Researcher: The binder covers a helical surface and adjoining loop on the target, a self-protective colicin-like immunity protein from Actinomycetes.

The target sequence is: MTGPGLDEIEAWFDAVLSGRVTRDEADRWAMRWLRDDSAGLVELDAEQLWALDLLGGIDLPDGSGAGFLHSEEQVREWRDEVRVRRRQSA

The starting nanobody is: EVQLVESGGGLVQPGGSLTLSCAASGFISGNPKNAWYRQAPGKKRELVAAIIGDSRRYYMDSVKGRFTISRDNAKNSVYLQMNSLRAEDTAVYYCARKDLEYNYEFSWGQGTLVTVSS

Predicted starting complex, target first:
Amino acid sequence: MTGPGLDEIEAWFDAVLSGRVTRDEADRWAMRWLRDDSAGLVELDAEQLWALDLLGGIDLPDGSGAGFLHSEEQVREWRDEVRVRRRQSA
Amino acid sequence: EVQLVESGGGLVQPGGSLTLSCAASGFISGNPKNAWYRQAPGKKRELVAAIIGDSRRYYMDSVKGRFTISRDNAKNSVYLQMNSLRAEDTAVYYCARKDLEYNYEFSWGQGTLVTVSS
């Protein structure tokens, strides 16, 4: 089974930033590919793993009870980095 | 439900070391997200370290190079190795865990106290 490409992962970042999906939804999608029980059946390269790990942490709470650890600015910076890497591998 | 029990807290002098442990029990999945938070007296709870996916570990800036988070999936346990402890590390430390299959929110332990004092 082939894991998601960087173009699909970038689209999930865009969806979080636009409000089309919640951070829980993006985290759950990303962690589907990162779960240990999927490891032998899903092929992921180092860049796919790196990008999926960013989404897998997107729902971490900031601990104050009000919001998320990673700001919208941080999420945008991650999306932009995924975009750069995607273009370099194309 | 997942139950989390922290241990390993105690009194230590500045410059000392402690290892915190967090054991998970109940219904648990094979691919958790794990984190350590801390709350000092009169302050808000803050993230200290997290394990996300297979490869990513996050640390707050003030603990980078001093603290190491690790996970033993066979024991359903997460550890926080704390070295070069400082007075400002004094806090109640909480582990947090999210199991994708069963939870939309992180579960929290009851905490273990770390006191760094001369």
């Amino acid at each position: 089974m082939t894991g998601p490409g960087l173009d699909e992962i970038e689209a999930w970042f865009d969806a979080v930033l636009s409000g089309r999906v919640t951070r829980d939804e993006a985290d759950r999608w990303a962690m589907r590919w990162l779960r240990d029980d999927s490891a032998g059946l899903v092929e992921l390269d180092a860049e796919q793993l790196w990008a999926l790990d960013l989404l897998g942490g997107i729902d971490l709470p900031d601990g104050s009870g009000a919001g998320f650890l990673h700001s919208e600015e941080q999420v945008r910076e991650w999306r932009d980095e995924v975009r750069v890497r995607r273009r370099q591998s194309a | 439900e997942v139950q989390l029990v922290e241990s390993g807290g105690g009194l230590v002098q500045p410059g000392g070391s402690l290892t915190l442990s967090c054991a998970a029990s109940g219904f648990i999945s094979g691919n958790p997200k794990n984190a350590w938070y801390r709350q000092a007296p009169g302050k808000k709870r803050e993230l200290v370290a997290a394990i996300i996916g297979d490869s990513r570990r996050y640390y707050m800036d003030s603990v980078k190079g001093r603290f190491t988070i690790s996970r033993d999936n066979a024991k359903n346990s997460v550890y926080l190795q704390m070295n070069s402890l400082r007075a400002e590390d004094t806090a109640v430390y909480y582990c947090a865990r999210k199991d994708l299959e069963y939870n939309y929110e992180f579960s929290w332990g009851q905490g273990t106290l770390v006191t760094v004092s001369s």

Modeller: All structures and outcomes here are computed, with none confirmed by experiment. Numbering is sequential along each chain, without an antibody scheme. Mutations are always in the binder.

Researcher: Binder Ala50 in CDR2 touches target Leu60, and Phe106 in CDR3 lies against target loop residues Asp59, Leu60 and Pro61. Is binding preserved with Ala50Leu + Phe106Val?

Modeller: No, predicted binding is greatly reduced, with no reliable placement. Crowding at 50 or losing the ring at 106 could be responsible. The start remains the current lead.

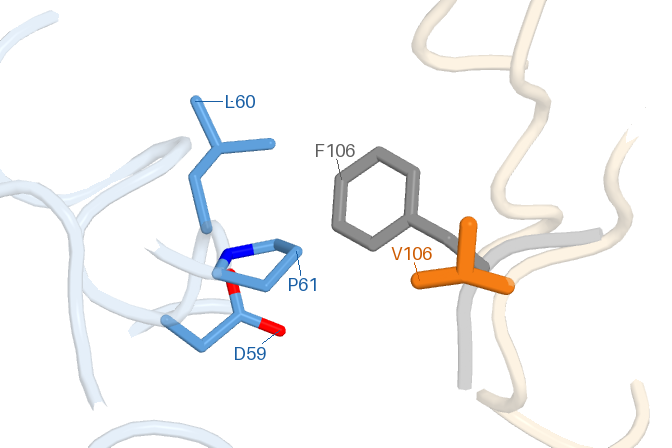
Phe106Val beside target Asp59, Leu60 and Pro61, with the old side chain gray, the new orange and the target blue. Here and below, any dashes link polar atoms that lie close in one sampled model; the text goes by what most predictions agree on, which may be fewer bonds.

Researcher: Binder Ser55 hydrogen-bonds to target Asp53, Glu101 grazes target Arg28, and Gly30 has no stable partner. Is Gly30Ala + Ser55Arg + Glu101Ser a gain or a loss?

Modeller: Seemingly a wash in the predictions, so it is not kept. Arg55 rests against target Leu49. Binder Tyr104 gains contact with target Asp24, perhaps helping offset lost hydrogen bonds to target Asp53 and Arg28.

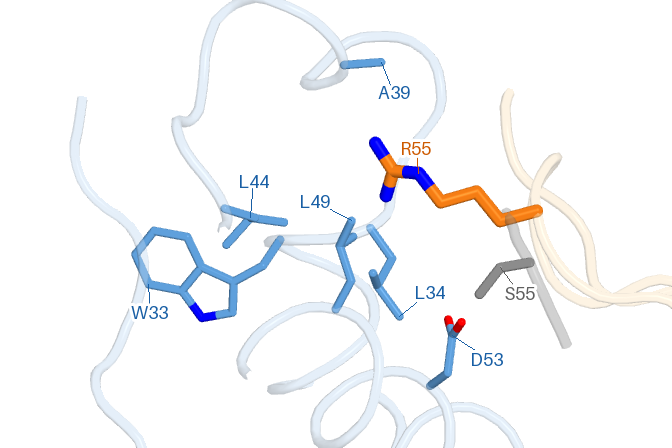
Ser55Arg near target Leu49 and Asp53.

Researcher: Characterise Lys98Leu + Phe106Ile. Lys98 forms salt bridges with target Asp24, Asp27 and Asp59, while Phe106 covers the loop.

Modeller: Unfavourable: predicted binding suffers, and the pose is uncertain. Leucine cannot pair with those acids, though losing the ring may also matter.

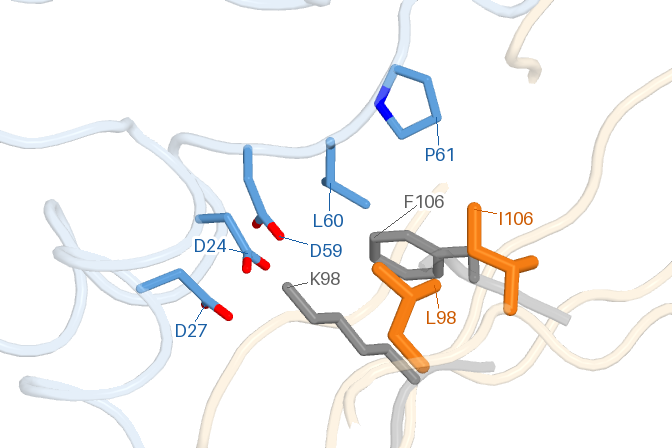
Lys98Leu + Phe106Ile among target Asp24, Asp27, Asp59 and Pro61.

Researcher: Binder Arg56 touches target Asp53. Does binding survive Arg56Trp + Phe106Lys, which also replaces the ring on the loop?

Modeller: It is predicted to weaken, without a dependable pose. Lysine may cover target Leu60 and Pro61 poorly, but the two effects are inseparable here.

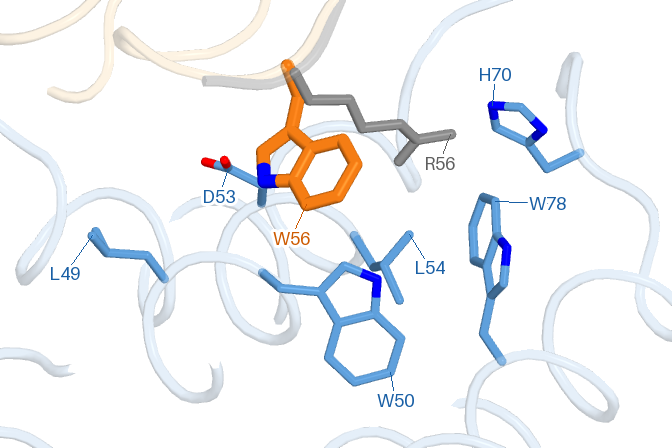
Arg56Trp, laid onto the earlier pose, near target Leu49, Asp53 and His70.

Researcher: Binder Ile52 contacts target Gly56, Gly57 and Leu60; Leu100 contacts target Arg28 and Met31; Phe106 meets the loop. Is Ile52Met + Leu100Lys + Phe106Met a gain or a loss?

Modeller: A large predicted loss, with the placement unresolved. Reshaping these hydrophobic contacts, or putting a positive charge near target Arg28, might explain it.

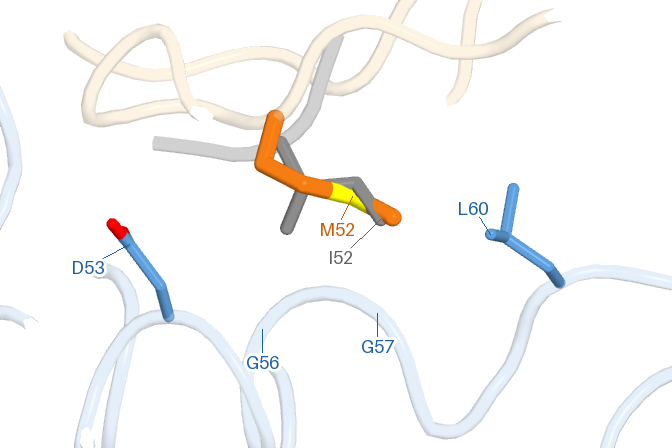
Ile52Met, laid onto the earlier pose, beside target Gly56, Gly57 and Leu60.

Researcher: Characterise Gly30Lys + Lys33Phe + Asn103Tyr. Lys33 in CDR1 bridges target Asp27 and Asp59, Asn103's backbone bonds to target Arg28, and Gly30 lacks a partner.

Modeller: Unfavourable: modelled binding falls, and no trustworthy pose emerges. Lost charge pairing is a plausible cause. The start is still the current lead.

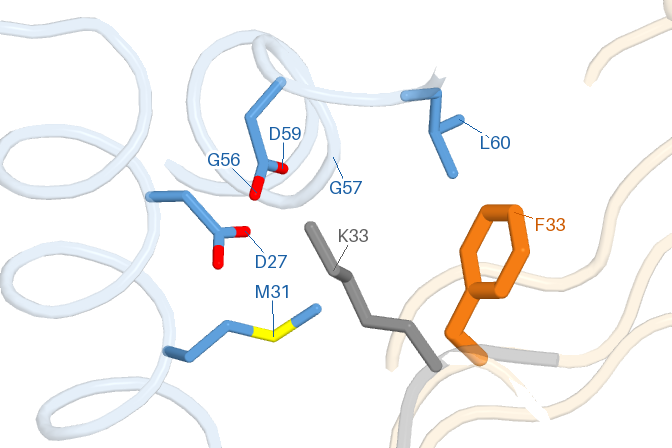
Lys33Phe near target Asp27, Met31 and Asp59.

Researcher: Is binding preserved with Phe106Trp alone, changing the ring against target Asp59, Leu60 and Pro61?

Modeller: Preserved and greatly improved in the prediction, making this the current lead. Tryptophan keeps those contacts and hydrogen-bonds to the side chain and backbone of target Asp59. Its indole probably suits this loop by combining a broad face with an NH donor. Binder Arg56 and Glu101 also gain salt bridges to target Asp53 and Arg35, respectively.

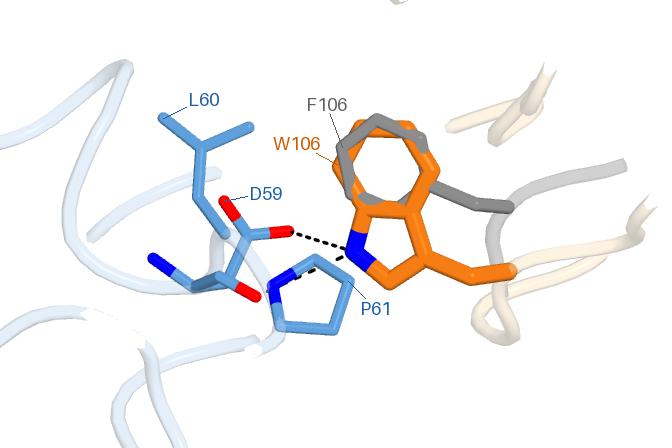
Phe106Trp against target Asp59, Leu60 and Pro61.

Researcher: Arg56Tyr + Arg57Thr + Glu101Asp changes both those bridging residues, plus Arg57, which has no regular contact. Gain or loss?

Modeller: Seemingly a loss in computed binding. Tyr56 spreads over the target and bonds to its His70, while Asp101 keeps the bridge. However, the binder shifts and Trp106 loses part of its hold on target Asp59, which may outweigh the added contacts.

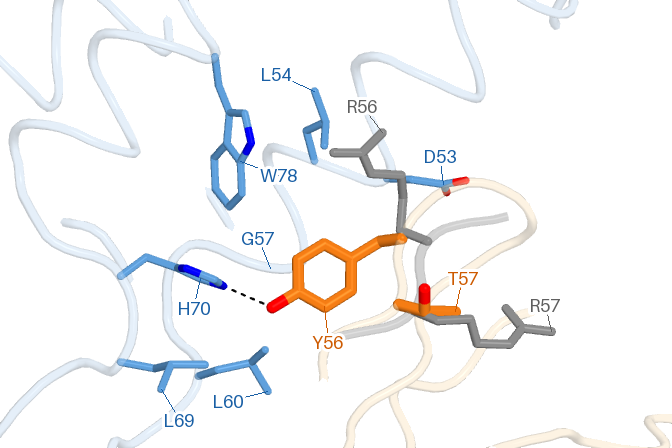
Arg56Tyr + Arg57Thr near target Asp53, His70 and Trp78, with the old binder laid onto the new pose.

Researcher: Characterise Arg56Glu + Trp106Lys, replacing the partners of target Asp53 and the loop.

Modeller: Strongly unfavourable for predicted binding, with no settled pose. Glutamate may repel target Asp53, and lysine lacks the indole's flat face.

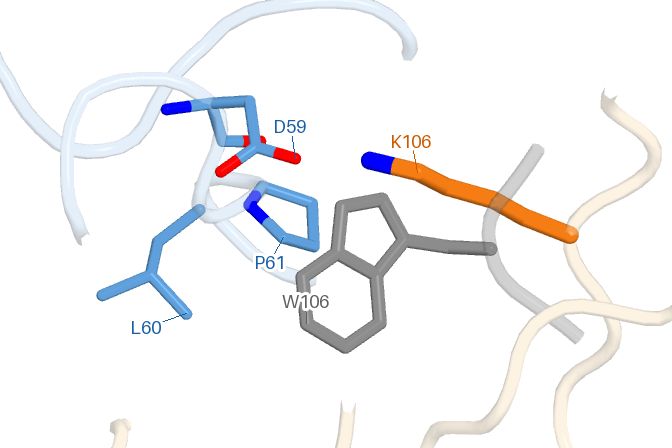
Trp106Lys, laid onto the earlier pose, beside target Asp59, Leu60 and Pro61.

Researcher: Binder Asn31 brushes target Arg35, and Trp106 bonds to target Asp59. Is binding preserved with Asn31Asp + Trp106Phe?

Modeller: No, predicted binding is reduced. Asp31 gains a salt bridge to target Arg35, and Phe106 still covers the loop. The missing indole hydrogen bonds probably cost more than the bridge returns.

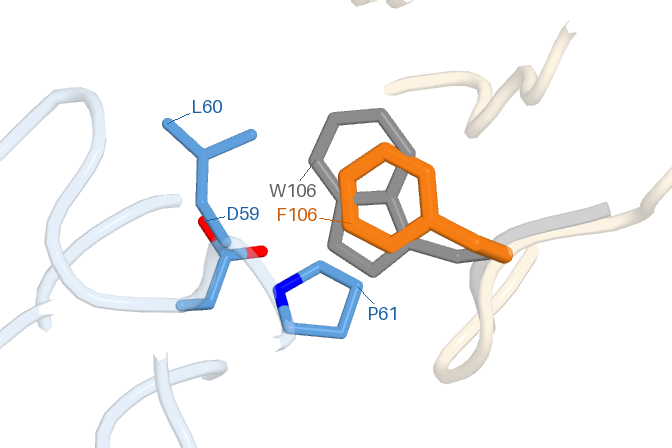
Trp106Phe against target Asp59, Leu60 and Pro61.

Researcher: Besides bridging target Asp27 and Asp59, binder Lys33 touches target Met31 and bonds to the backbone of target Gly56. Is Lys33Val a gain or a loss?

Modeller: A large predicted loss, leaving the pose uncertain. This step isolates position 33, and suggests that lysine's reach and charge matter, since valine has neither.

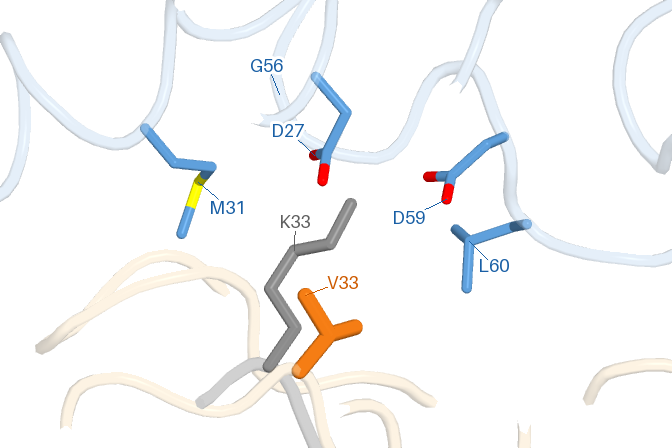
Lys33Val near target Asp27, Gly56 and Asp59.

Researcher: Characterise Trp106Lys alone, replacing the indole on the target loop.

Modeller: Very unfavourable: computed binding drops sharply. Lys106 finds no lasting contact and the binder shifts. A positive charge apparently cannot substitute for the ring, despite the acidic target Asp59.

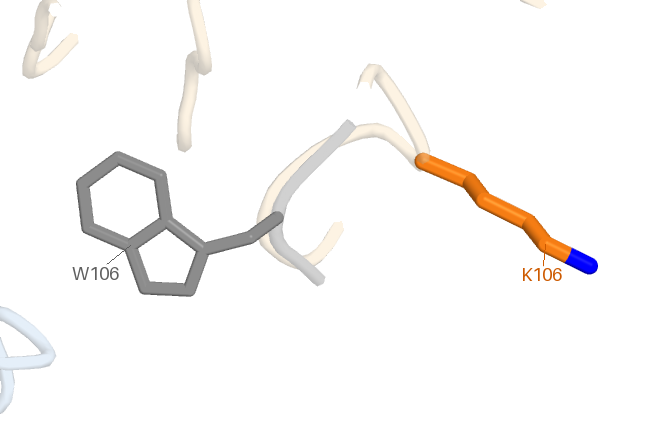
Trp106Lys, with the old binder laid onto the new pose and no target residue close enough to draw.

Researcher: Binder Gly53 only skims target Met31. Is binding preserved with Gly53Ser?

Modeller: Yes, essentially preserved in the prediction. Serine merely brushes target Leu34, probably adding little. The Phe106Trp design stays the current lead.

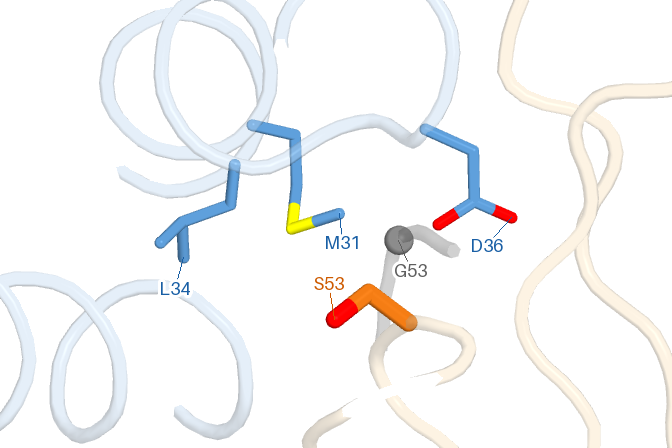
Gly53Ser near target Met31, Leu34 and Asp36.

Researcher: Gly53Met + Arg56Asn + Trp106Lys alters that same glycine, the bridge to target Asp53 and the indole on the loop. Gain or loss?

Modeller: Seemingly a heavy loss in modelled binding. Met53 meets target Met31 and Leu34, and Asn56 touches target Asp53, but Lys106 is disengaged in a shifted pose. Trp106Lys could suffice to explain it, given its effect alone.

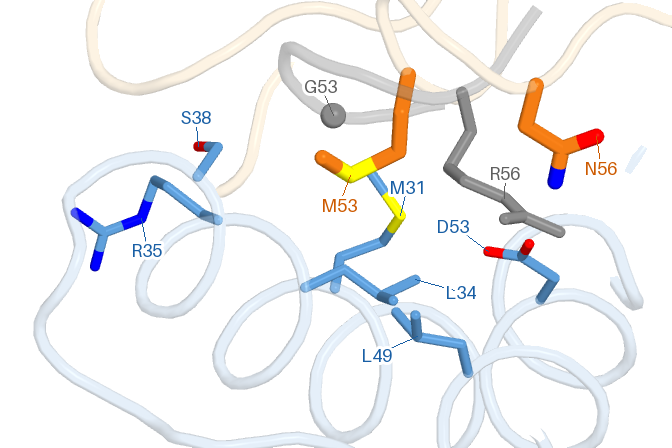
Gly53Met + Arg56Asn near target Met31, Leu34 and Asp53.

Researcher: Characterise Gly53Ser + Glu101Asp. Gly53 skims target Met31, and Glu101 bridges target Arg35.

Modeller: Favourable: predicted binding improves, and both mutations join the current lead. Asp101 retains the bridge, while target Asp36 gains a hydrogen bond with binder Asp54's backbone and a salt bridge with binder Arg71. Since Gly53Ser alone is neutral, the shorter acid seems to help, at least alongside serine.

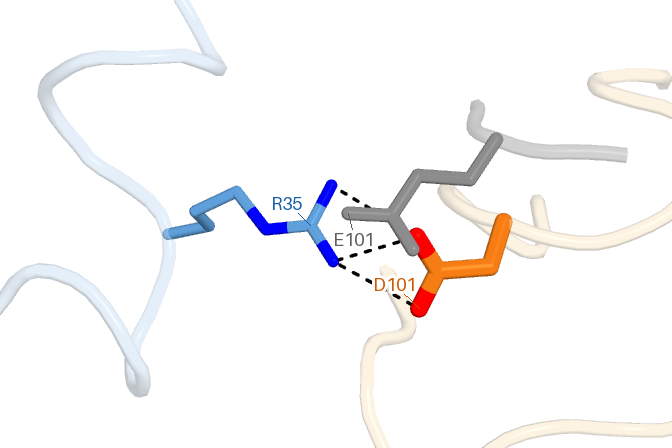
Glu101Asp beside target Arg35.

Researcher: Binder Asn31 now touches target Arg35, Lys98 bridges target Asp24 and Asp59, and Leu100 meets target Met31 and Arg35. Is binding preserved with Asn31Ser + Lys98Leu + Leu100Tyr?

Modeller: No, it is predicted to fall steeply. Tyr100 bonds to target Asp27, but Ser31 and Leu98 make only glancing contacts. Losing lysine's salt bridges is a likely cause, though this step does not isolate it.

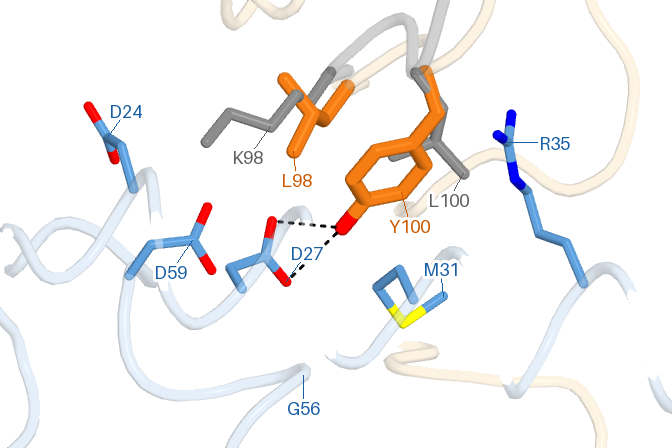
Leu100Tyr + Lys98Leu among target Asp24, Asp27, Met31 and Asp59.

Researcher: Binder Arg56 touches target Leu49 and bridges target Asp53; Arg57 and Asn103 have no consistent partners. Is Arg56Tyr + Arg57Thr + Asn103Gly a gain or a loss?

Modeller: A predicted gain, and it becomes the current lead. Tyr56 rests against target Asp53, which gains a hydrogen bond from binder Ser53, and binder Ile52 settles against target Gly57 and Leu60. Thr57 and Gly103 remain unengaged. The same mutations at 56 and 57 appear in an earlier losing step, so their value may depend on Ser53 or Gly103.

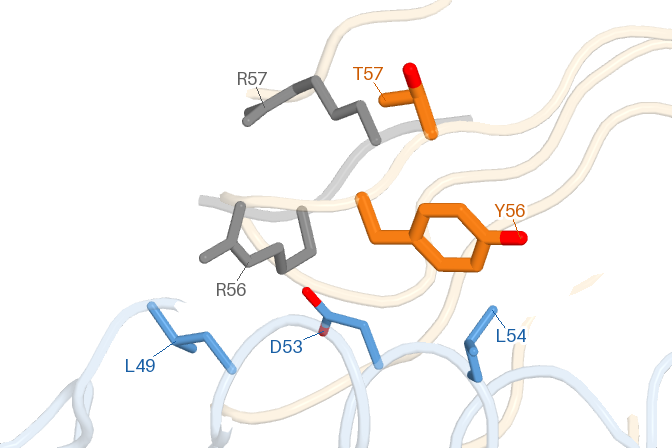
Arg56Tyr + Arg57Thr near target Leu49, Asp53 and Leu54.

Researcher: Which design ranks highest overall?

Modeller: The one carrying Gly53Ser + Arg56Tyr + Arg57Thr + Glu101Asp + Asn103Gly + Phe106Trp. Its predicted binding is far better than the start's, and its interface is confidently modelled.

Its sequence is: EVQLVESGGGLVQPGGSLTLSCAASGFISGNPKNAWYRQAPGKKRELVAAIISDSYTYYMDSVKGRFTISRDNAKNSVYLQMNSLRAEDTAVYYCARKDLDYGYEWSWGQGTLVTVSS

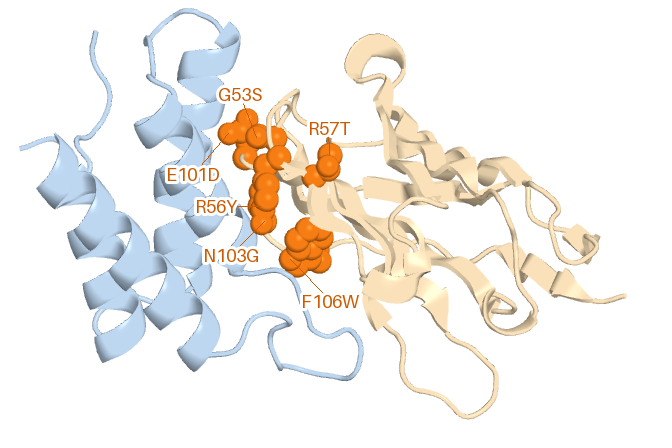
The final complex, with the target pale blue, the binder pale orange and side chains differing from the start as orange spheres.

Researcher: What does this target want from a binder?

Modeller: The predictions favour tryptophan at 106, covering the target loop and bonding to its Asp59, and lysines at 33 and 98, facing the cluster of target Asp24, Asp27 and Asp59. Single mutations support 106 and 33, whereas the case for 98 rests on combinations.

Around that core, they favour hydrophobic Ala50 and Ile52 against target Leu60, and Leu100 against target Met31. Binder Ser53, Tyr56 and Asp101 are favoured only in particular combinations. The predictions argue against replacing the indole or making either lysine hydrophobic, even when accompanying mutations add contacts elsewhere.